The target is Doublecortin domain-containing protein 2 isoform A, from Neognathae: MTSAGTKGSWLSQPTVKSVLVYRNGDPFFPGRRIVINEKKVSNFEVFLKEVTGGVKAPFGAVRNIYTPRGGHRVRQLEELQSGEQYVAGGREAFKKLK

The starting nanobody, numbered sequentially along its chain, is: QVQLVESGGALVQPGGSLRLSCAASGFTVSKYLFRWYRQAPGKEREWVAGIIWSSGRTSYEDSVKGRFTISRDDARNTVYLQMNSLKPEDTAVYYCAAGLLERGYLVVIDKYWGQGTQVTVSS

A model of the two together, with the target as the first chain:
């Protein structure tokens, strides 16, 4: 048992997050608001599909989500913070620094 | 000290033209990407066009392609948005924004914003 006691508190929290997702390789793309509704987006793979449809990147399917400055890979839905910004990437780079 | 100041917004009839200006001061523009956005009452702010200052490369939202032209003037550190064939749907407050095109970042995030200039297209 963790001492966090978070089960009750986060169960009372919104099941919806909103993030702004940019796409790697397109500096003009202004970011696309992606709403993460827990009922529709049940896991990270589904999130990647939602982002793929939302950003419509030239590189095709979104394979990775990165933090915008350091390029750290986000691997789980729980790591996404509502109101924050992320970068969608494809196969060309799991990390791309310009 | 950094400032972006939009100007040129006006009331214009459908089919008319208008040129917006975004005057930049307090920084060297050559390392920045500039974007125009617009926001109509009750709607989310939407991207319209962008220009990379150093290269002159531009990009446009589909609904304005062929009607709007983004450009810049090195001598005046100013970005322009030439808007032709204006429609009532173009009515909005137009905002200029700038973000640093910087190595180590994966994308350009707008950092500086102007106050906006009102464009109204109405008979």
């Amino acid at each position: 048992m963790t001492s966090a006691g978070t089960k009750g508190s986060w169960l009372s929290q919104p099941t919806v997050k909103s993030v702004l997702v940019y796409r790697n390789g397109d500096p003009f793309f202004p970011g696309r608001r992606i709403v993460i509704n827990e009922k529709k987006v049940s896991n990270f793979e589904v999130f990647l599909k939602e982002v793929t449809g939302g950003v419509k990147a030239p590189f095709g399917a979104v394979r990775n989500i990165y933090t915008p400055r350091g390029g750290h890979r986000v691997r789980q839905l729980e790591e996404l913070q509502s109101g924050e910004q992320y970068v969608a990437g494809g196969r060309e780079a799991f990390k791309k620094l310009k | 000290q950094v400032q972006l100041v939009e100007s040129g917004g006006a009331l214009v009839q459908p089919g008319g033209s208008l040129r917006l200006s975004c005057a930049a001061s307090g920084f060297t523009v050559s390392k920045y990407l500039f974007r125009w956005y617009r926001q109509a009452p009750g709607k989310e702010r939407e991207w319209v066009a962008g220009i990379i200052w150093s290269s002159g490369r531009t990009s446009y939202e589909d609904s304005v392609k062929g009607r709007f032209t983004i450009s810049r003037d090195d001598a005046r550190n100013t970005v322009y948005l030439q808007m032709n064939s204006l429609k009532p749907e173009d009515t909005a407050v137009y905002y200029c924004a700038a973000g640093l095109l910087e190595r180590g970042y994966l994308v350009v995030i707008d950092k500086y914003w102007g106050q906006g200039t009102q464009v109204t297209v109405s008979s």

Binding was never measured; every structure and outcome here is a computed prediction.

The first step, G50D+I51R+S59M in CDR2, is expected to hurt greatly. In the starting design, S59 rests against the target's F28, while G50 and I51 just reach it. The variant cannot be placed reliably on the target. Charges and extra bulk may be unwelcome beside a nonpolar ring, although no single substitution can be blamed.

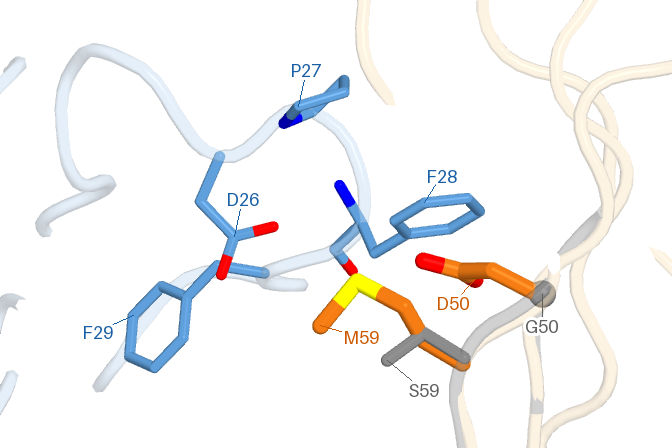
S59M and G50D on the earlier pose near target F28, with old side chains gray, new ones orange and target residues blue. Dashes in these pictures mark polar contacts in a single prediction; the description keeps to bonds found in a majority of the models.

R35M+V107L+I109Y is predicted to bind more weakly than the start. R35 in CDR1 hydrogen-bonds to the target backbone at P27, F28 and F29 and lies against P30. In CDR3, V107 meets the target's Y22 and V87, and I109 its Y22 and Q85. The new contacts are uncertain, but a methionine side chain cannot donate arginine's hydrogen bonds, which is one plausible cost.

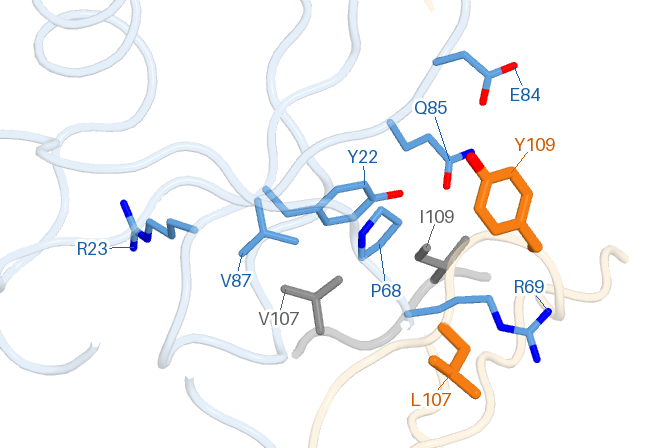
I109Y and V107L laid onto the earlier pose, with target Y22, Q85 and V87.

With G50Q+L101I+R103S, the design is inferior to the start by the score. Glutamine adds a side chain where glycine skims the target's F28. The two CDR3 positions have little contact to lose: L101 has no lasting partner, and R103 only brushes the target's K98. Crowding at position 50 is a reasonable guess, but there is no dependable pose to confirm it.

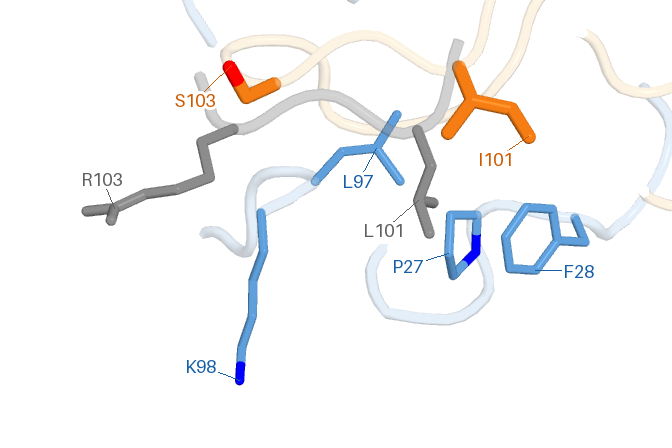
R103S and L101I with target P27, F28, L97 and K98.

L106V+V107N in CDR3 is expected to help, and it becomes the best design so far. L106 lies against the target's Y66, V87 and K96 and shares a backbone hydrogen bond with its P68; the shorter valine sits against P68, V87 and F94 instead. N107 keeps contact with the target's Y22 and adds hydrogen bonds to Y22 and Q85, polar groups that suit an amide.

Elsewhere, the binder's G104 gains a backbone hydrogen bond to target L97, while R35 loses its bond to target F29 and I109 draws back from target Y22 and Q85. The new fit apparently outweighs these losses, with credit belonging to the pair.

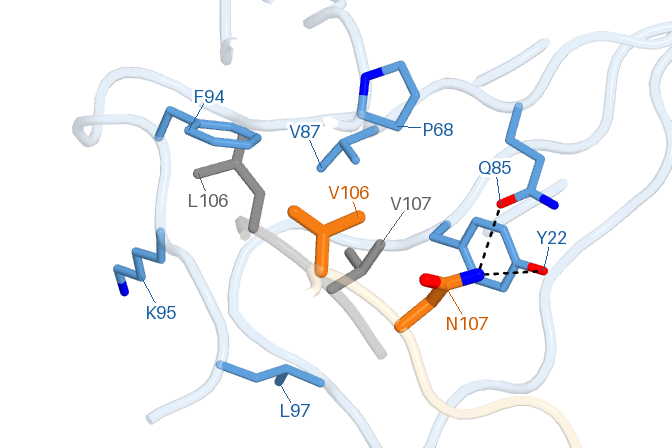
L106V and V107N with target Y22, P68, Q85, V87 and F94.

Adding I109R+K111D to this design leaves predicted binding about the same, and the pair is not kept. I109 now only grazes the target's Y22 and Q85, and arginine there finds no regular partner. Position 111, also in CDR3, has none with either charge. The hydrogen bond from N107 to target Q85 disappears, which suggests that it is dispensable.

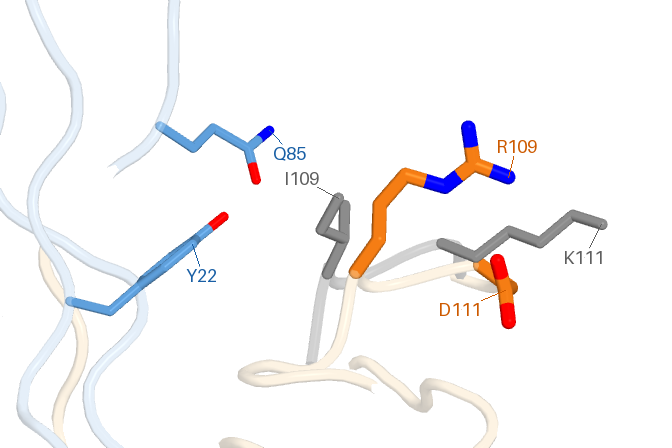
I109R and K111D with target Y22 and Q85.

R57W+L101W is expected to be a weaker binder than the best design so far. In CDR2, R57 lies against the target's F28, which the tryptophan hardly reaches. In CDR3, W101 turns faint contact with target P27 and L97 into close packing. The loss at F28 may matter more than that gain, though the two effects are not separated.

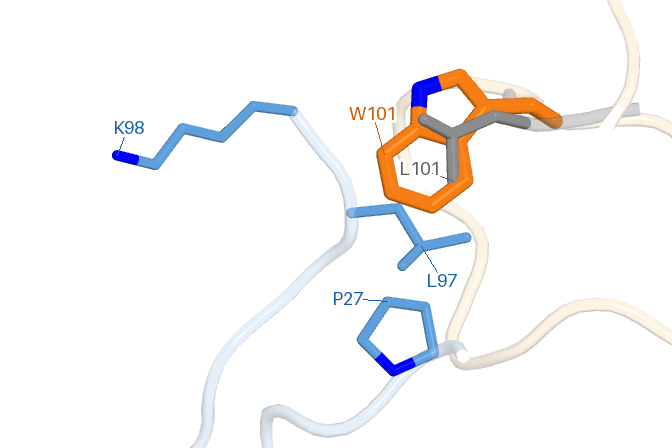
L101W with target P27, L97 and K98.

The step R35Y+S59G+N107R is far inferior by the score. It replaces the arginine bonded to the target backbone at P27 and F28, the serine beside target F28, and the asparagine bonded to target Y22 and Q85. No trustworthy pose emerges, perhaps because both the loop and the strand patch of the target lose their partners at once.

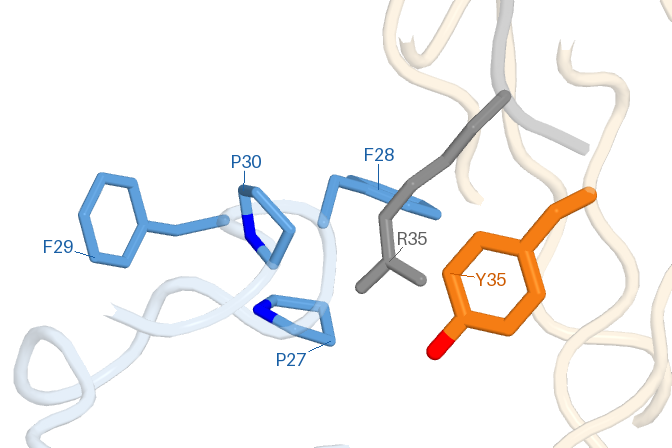
R35Y with target P27, F28, F29 and P30.

Much weaker binding is predicted for G50M+R57I+R103D. Near the target's F28, methionine fills space that glycine leaves open, and a branched isoleucine replaces the long R57. R103, which in the best design so far lies along target K98, becomes a short acid. An opposite charge might seem to suit lysine, but it does not rescue this combination, whose contacts cannot be assigned.

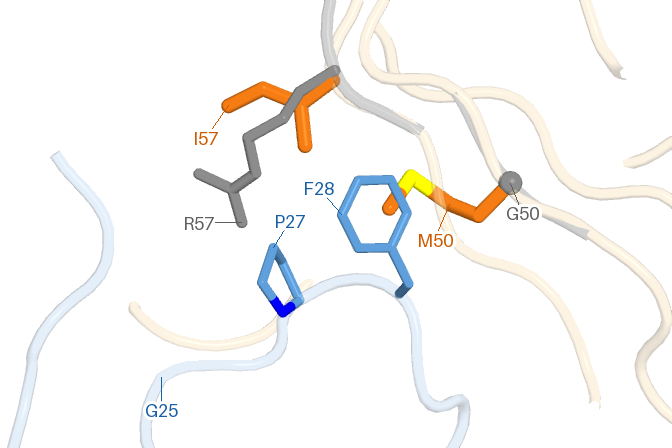
R57I and G50M laid onto the earlier pose, with target G25, P27 and F28.

L33W+T58L+S59Y is expected to hurt badly. L33 in CDR1 fits against the target's P27 and F28; in CDR2, S59 also meets F28, and T58 lies at its fringe. All three side chains grow, and the model no longer settles on a binding position. They may overfill the space around the target loop.

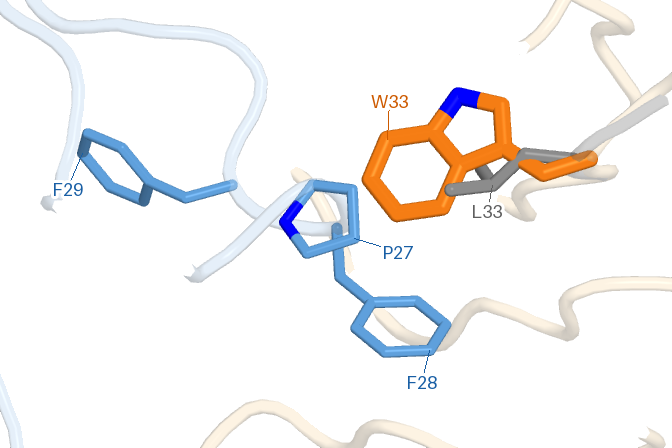
L33W laid onto the earlier pose, with target P27, F28 and F29.

R35G+R57S is predicted to bind much more weakly. Glycine has no side chain to bond with the target backbone at P27 and F28 or to cover P30, and serine has little of R57's reach toward target F28. The variant's placement is unreliable, but it appears that trimming the side chains around this loop can be as costly as enlarging them.

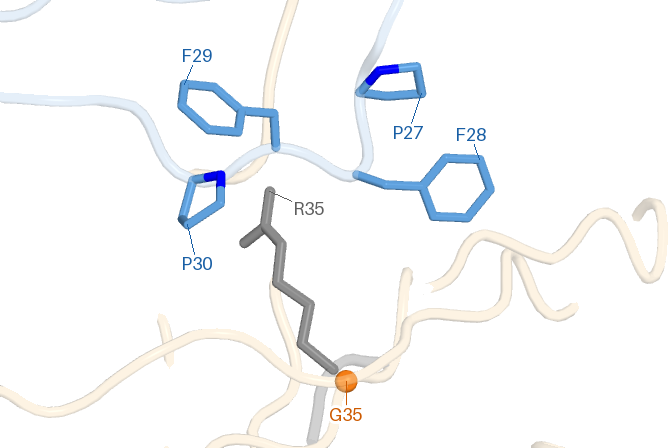
R35G laid onto the earlier pose, with target P27 through P30.

T58R+Y105K+K111D is superior by the score and joins L106V+V107N in the best design so far. Position 58 still only skims the target's F28, position 105 in CDR3 keeps its backbone hydrogen bond to target L97, and position 111 remains without a stable contact. The framework residue W47 gains packing against target F29. Contacts at the substituted positions do not explain the improvement, so the effect may be indirect.

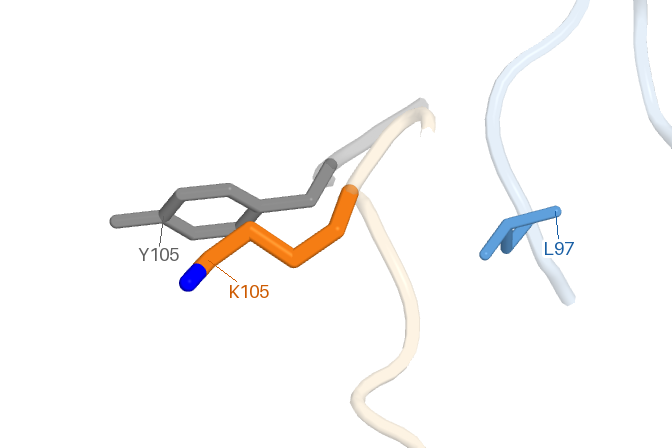
Y105K with target L97.

Made on this new design, G50Y+R58I+S59A is expected to be a far weaker binder. Y50 presses against the target's F28, but I58 and A59 make no lasting contact, and the nanobody shifts. L33 and R35 lose their packing and hydrogen bond, respectively, with target P27, and W47 leaves target F28. V108 gains a backbone bond to that proline and contact with that phenylalanine, while K105 comes near the like charge of target R69. The tyrosine seems to displace the ring from its usual seat.

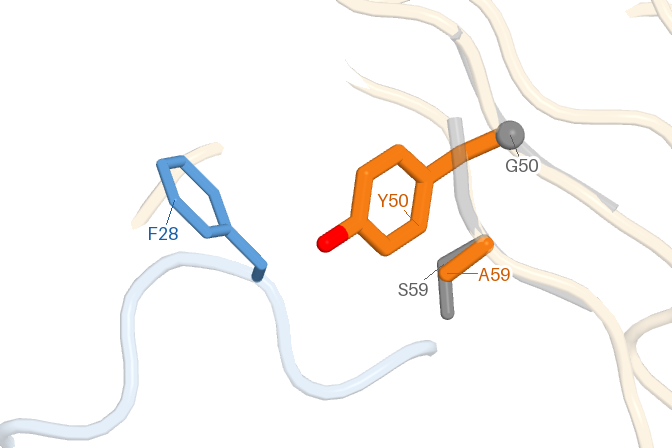
G50Y and S59A with target F28, the old binder laid onto the new pose.

R103W+K105Y is expected to hurt severely. R103 lies along the target's K98, and K105 bonds to target L97 through its backbone; where their replacements sit is unclear. Tyrosine occupies position 105 in earlier designs that dock plausibly, so suspicion leans toward the bulky W103, although the tyrosine may contribute.

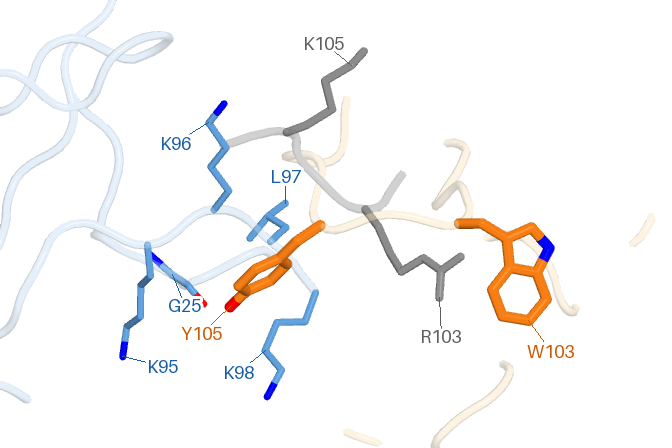
K105Y and R103W laid onto the earlier pose, with target K96, L97 and K98.

For R35E+E102I, the prediction is much weaker binding. E102 in CDR3 has only marginal contact with the target's L97, whereas R35 bonds to the target backbone at P27 and F28. The variant has no convincing pose. A likely reason is that a carboxylate cannot replace arginine as a hydrogen-bond donor to backbone carbonyls.

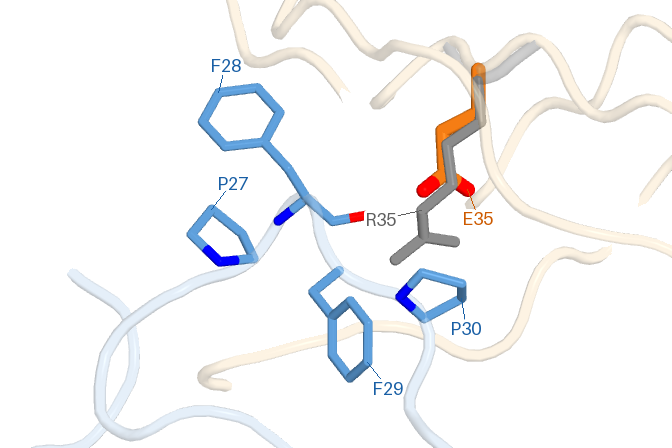
R35E laid onto the earlier pose, with target P27 through P30.

By the score, R35F+S59F+N107H is far inferior to the best design so far. Rings replace the arginine that holds the target backbone, the serine beside target F28 and the asparagine bonded to target Y22, and the resulting complex is uncertain. Methionine, tyrosine, glycine, glutamate and phenylalanine at position 35 all accompany losses. That points to a need for arginine's reach and donor groups, though it is never changed alone.

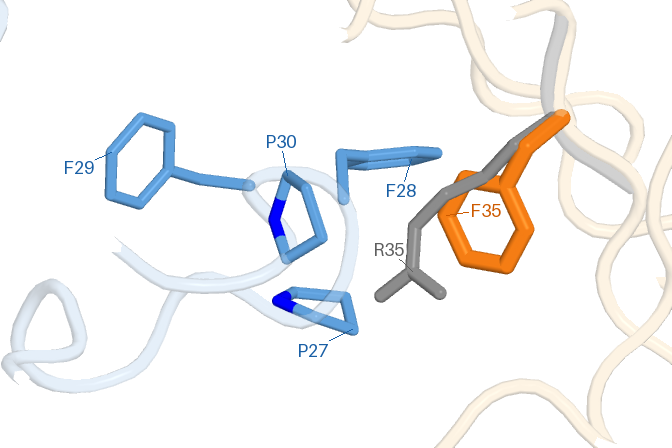
R35F with target P27, F28, F29 and P30.

R58I+K105L is predicted to bind far more weakly. I58 remains at the edge of the target's F28, and L105 keeps the backbone bond to target L97. However, W47 loses its packing with target F29, and R103 its packing with target K98. These modest changes hardly account for so large a drop; the two positions may prefer long, charged side chains to hydrophobic ones.

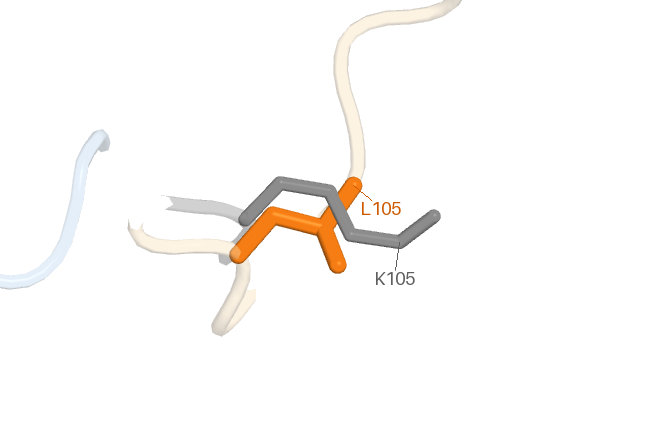
K105L, with no target residue close enough to be drawn.

The best design overall carries T58R+Y105K+L106V+V107N+K111D and is expected to be a much stronger binder than the start, with moderate confidence in its modelled interface: QVQLVESGGALVQPGGSLRLSCAASGFTVSKYLFRWYRQAPGKEREWVAGIIWSSGRRSYEDSVKGRFTISRDDARNTVYLQMNSLKPEDTAVYYCAAGLLERGKVNVIDDYWGQGTQVTVSS

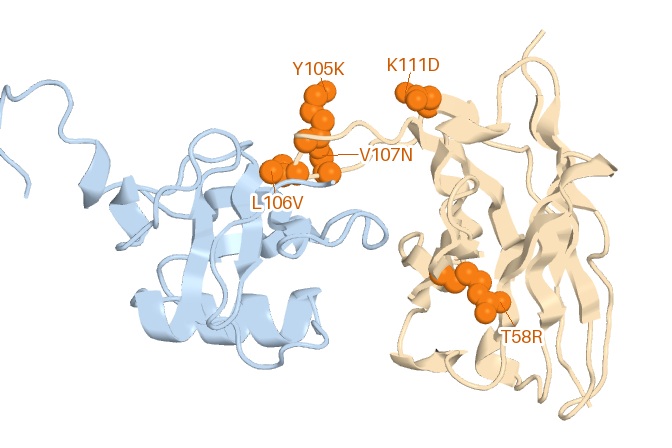
The whole final complex, with the target pale blue, the binder pale orange and side chains that differ from the start as orange spheres.

The predictions favor a binder that cradles the target loop from P27 to P30. Arginine at binder position 35 bonds to the loop's backbone, the aromatic Y37 and W47 cover target P30, and L33, W47, I52, R57 and S59 surround target F28. This cradle appears to need nonpolar surfaces, a long side chain at 57, a small serine at 59 and the room left by glycine at 50.

In CDR3, they favor a compact hydrophobic residue at 106 against target P68, V87 and F94, an amide at 107 bonded to target Y22, and valine at 108 against target P27. The backbone at 104 and 105 pairs with target L97, while R103 lies along target K98. Arginine at 58 and lysine at 105 are favored together, for reasons the contacts leave open.

The changes to avoid are replacing R35, R57 or R103, adding bulk at 33, 50 or 59, and making 58 and 105 hydrophobic. Each of these preferences is inferred from substitutions made in combination.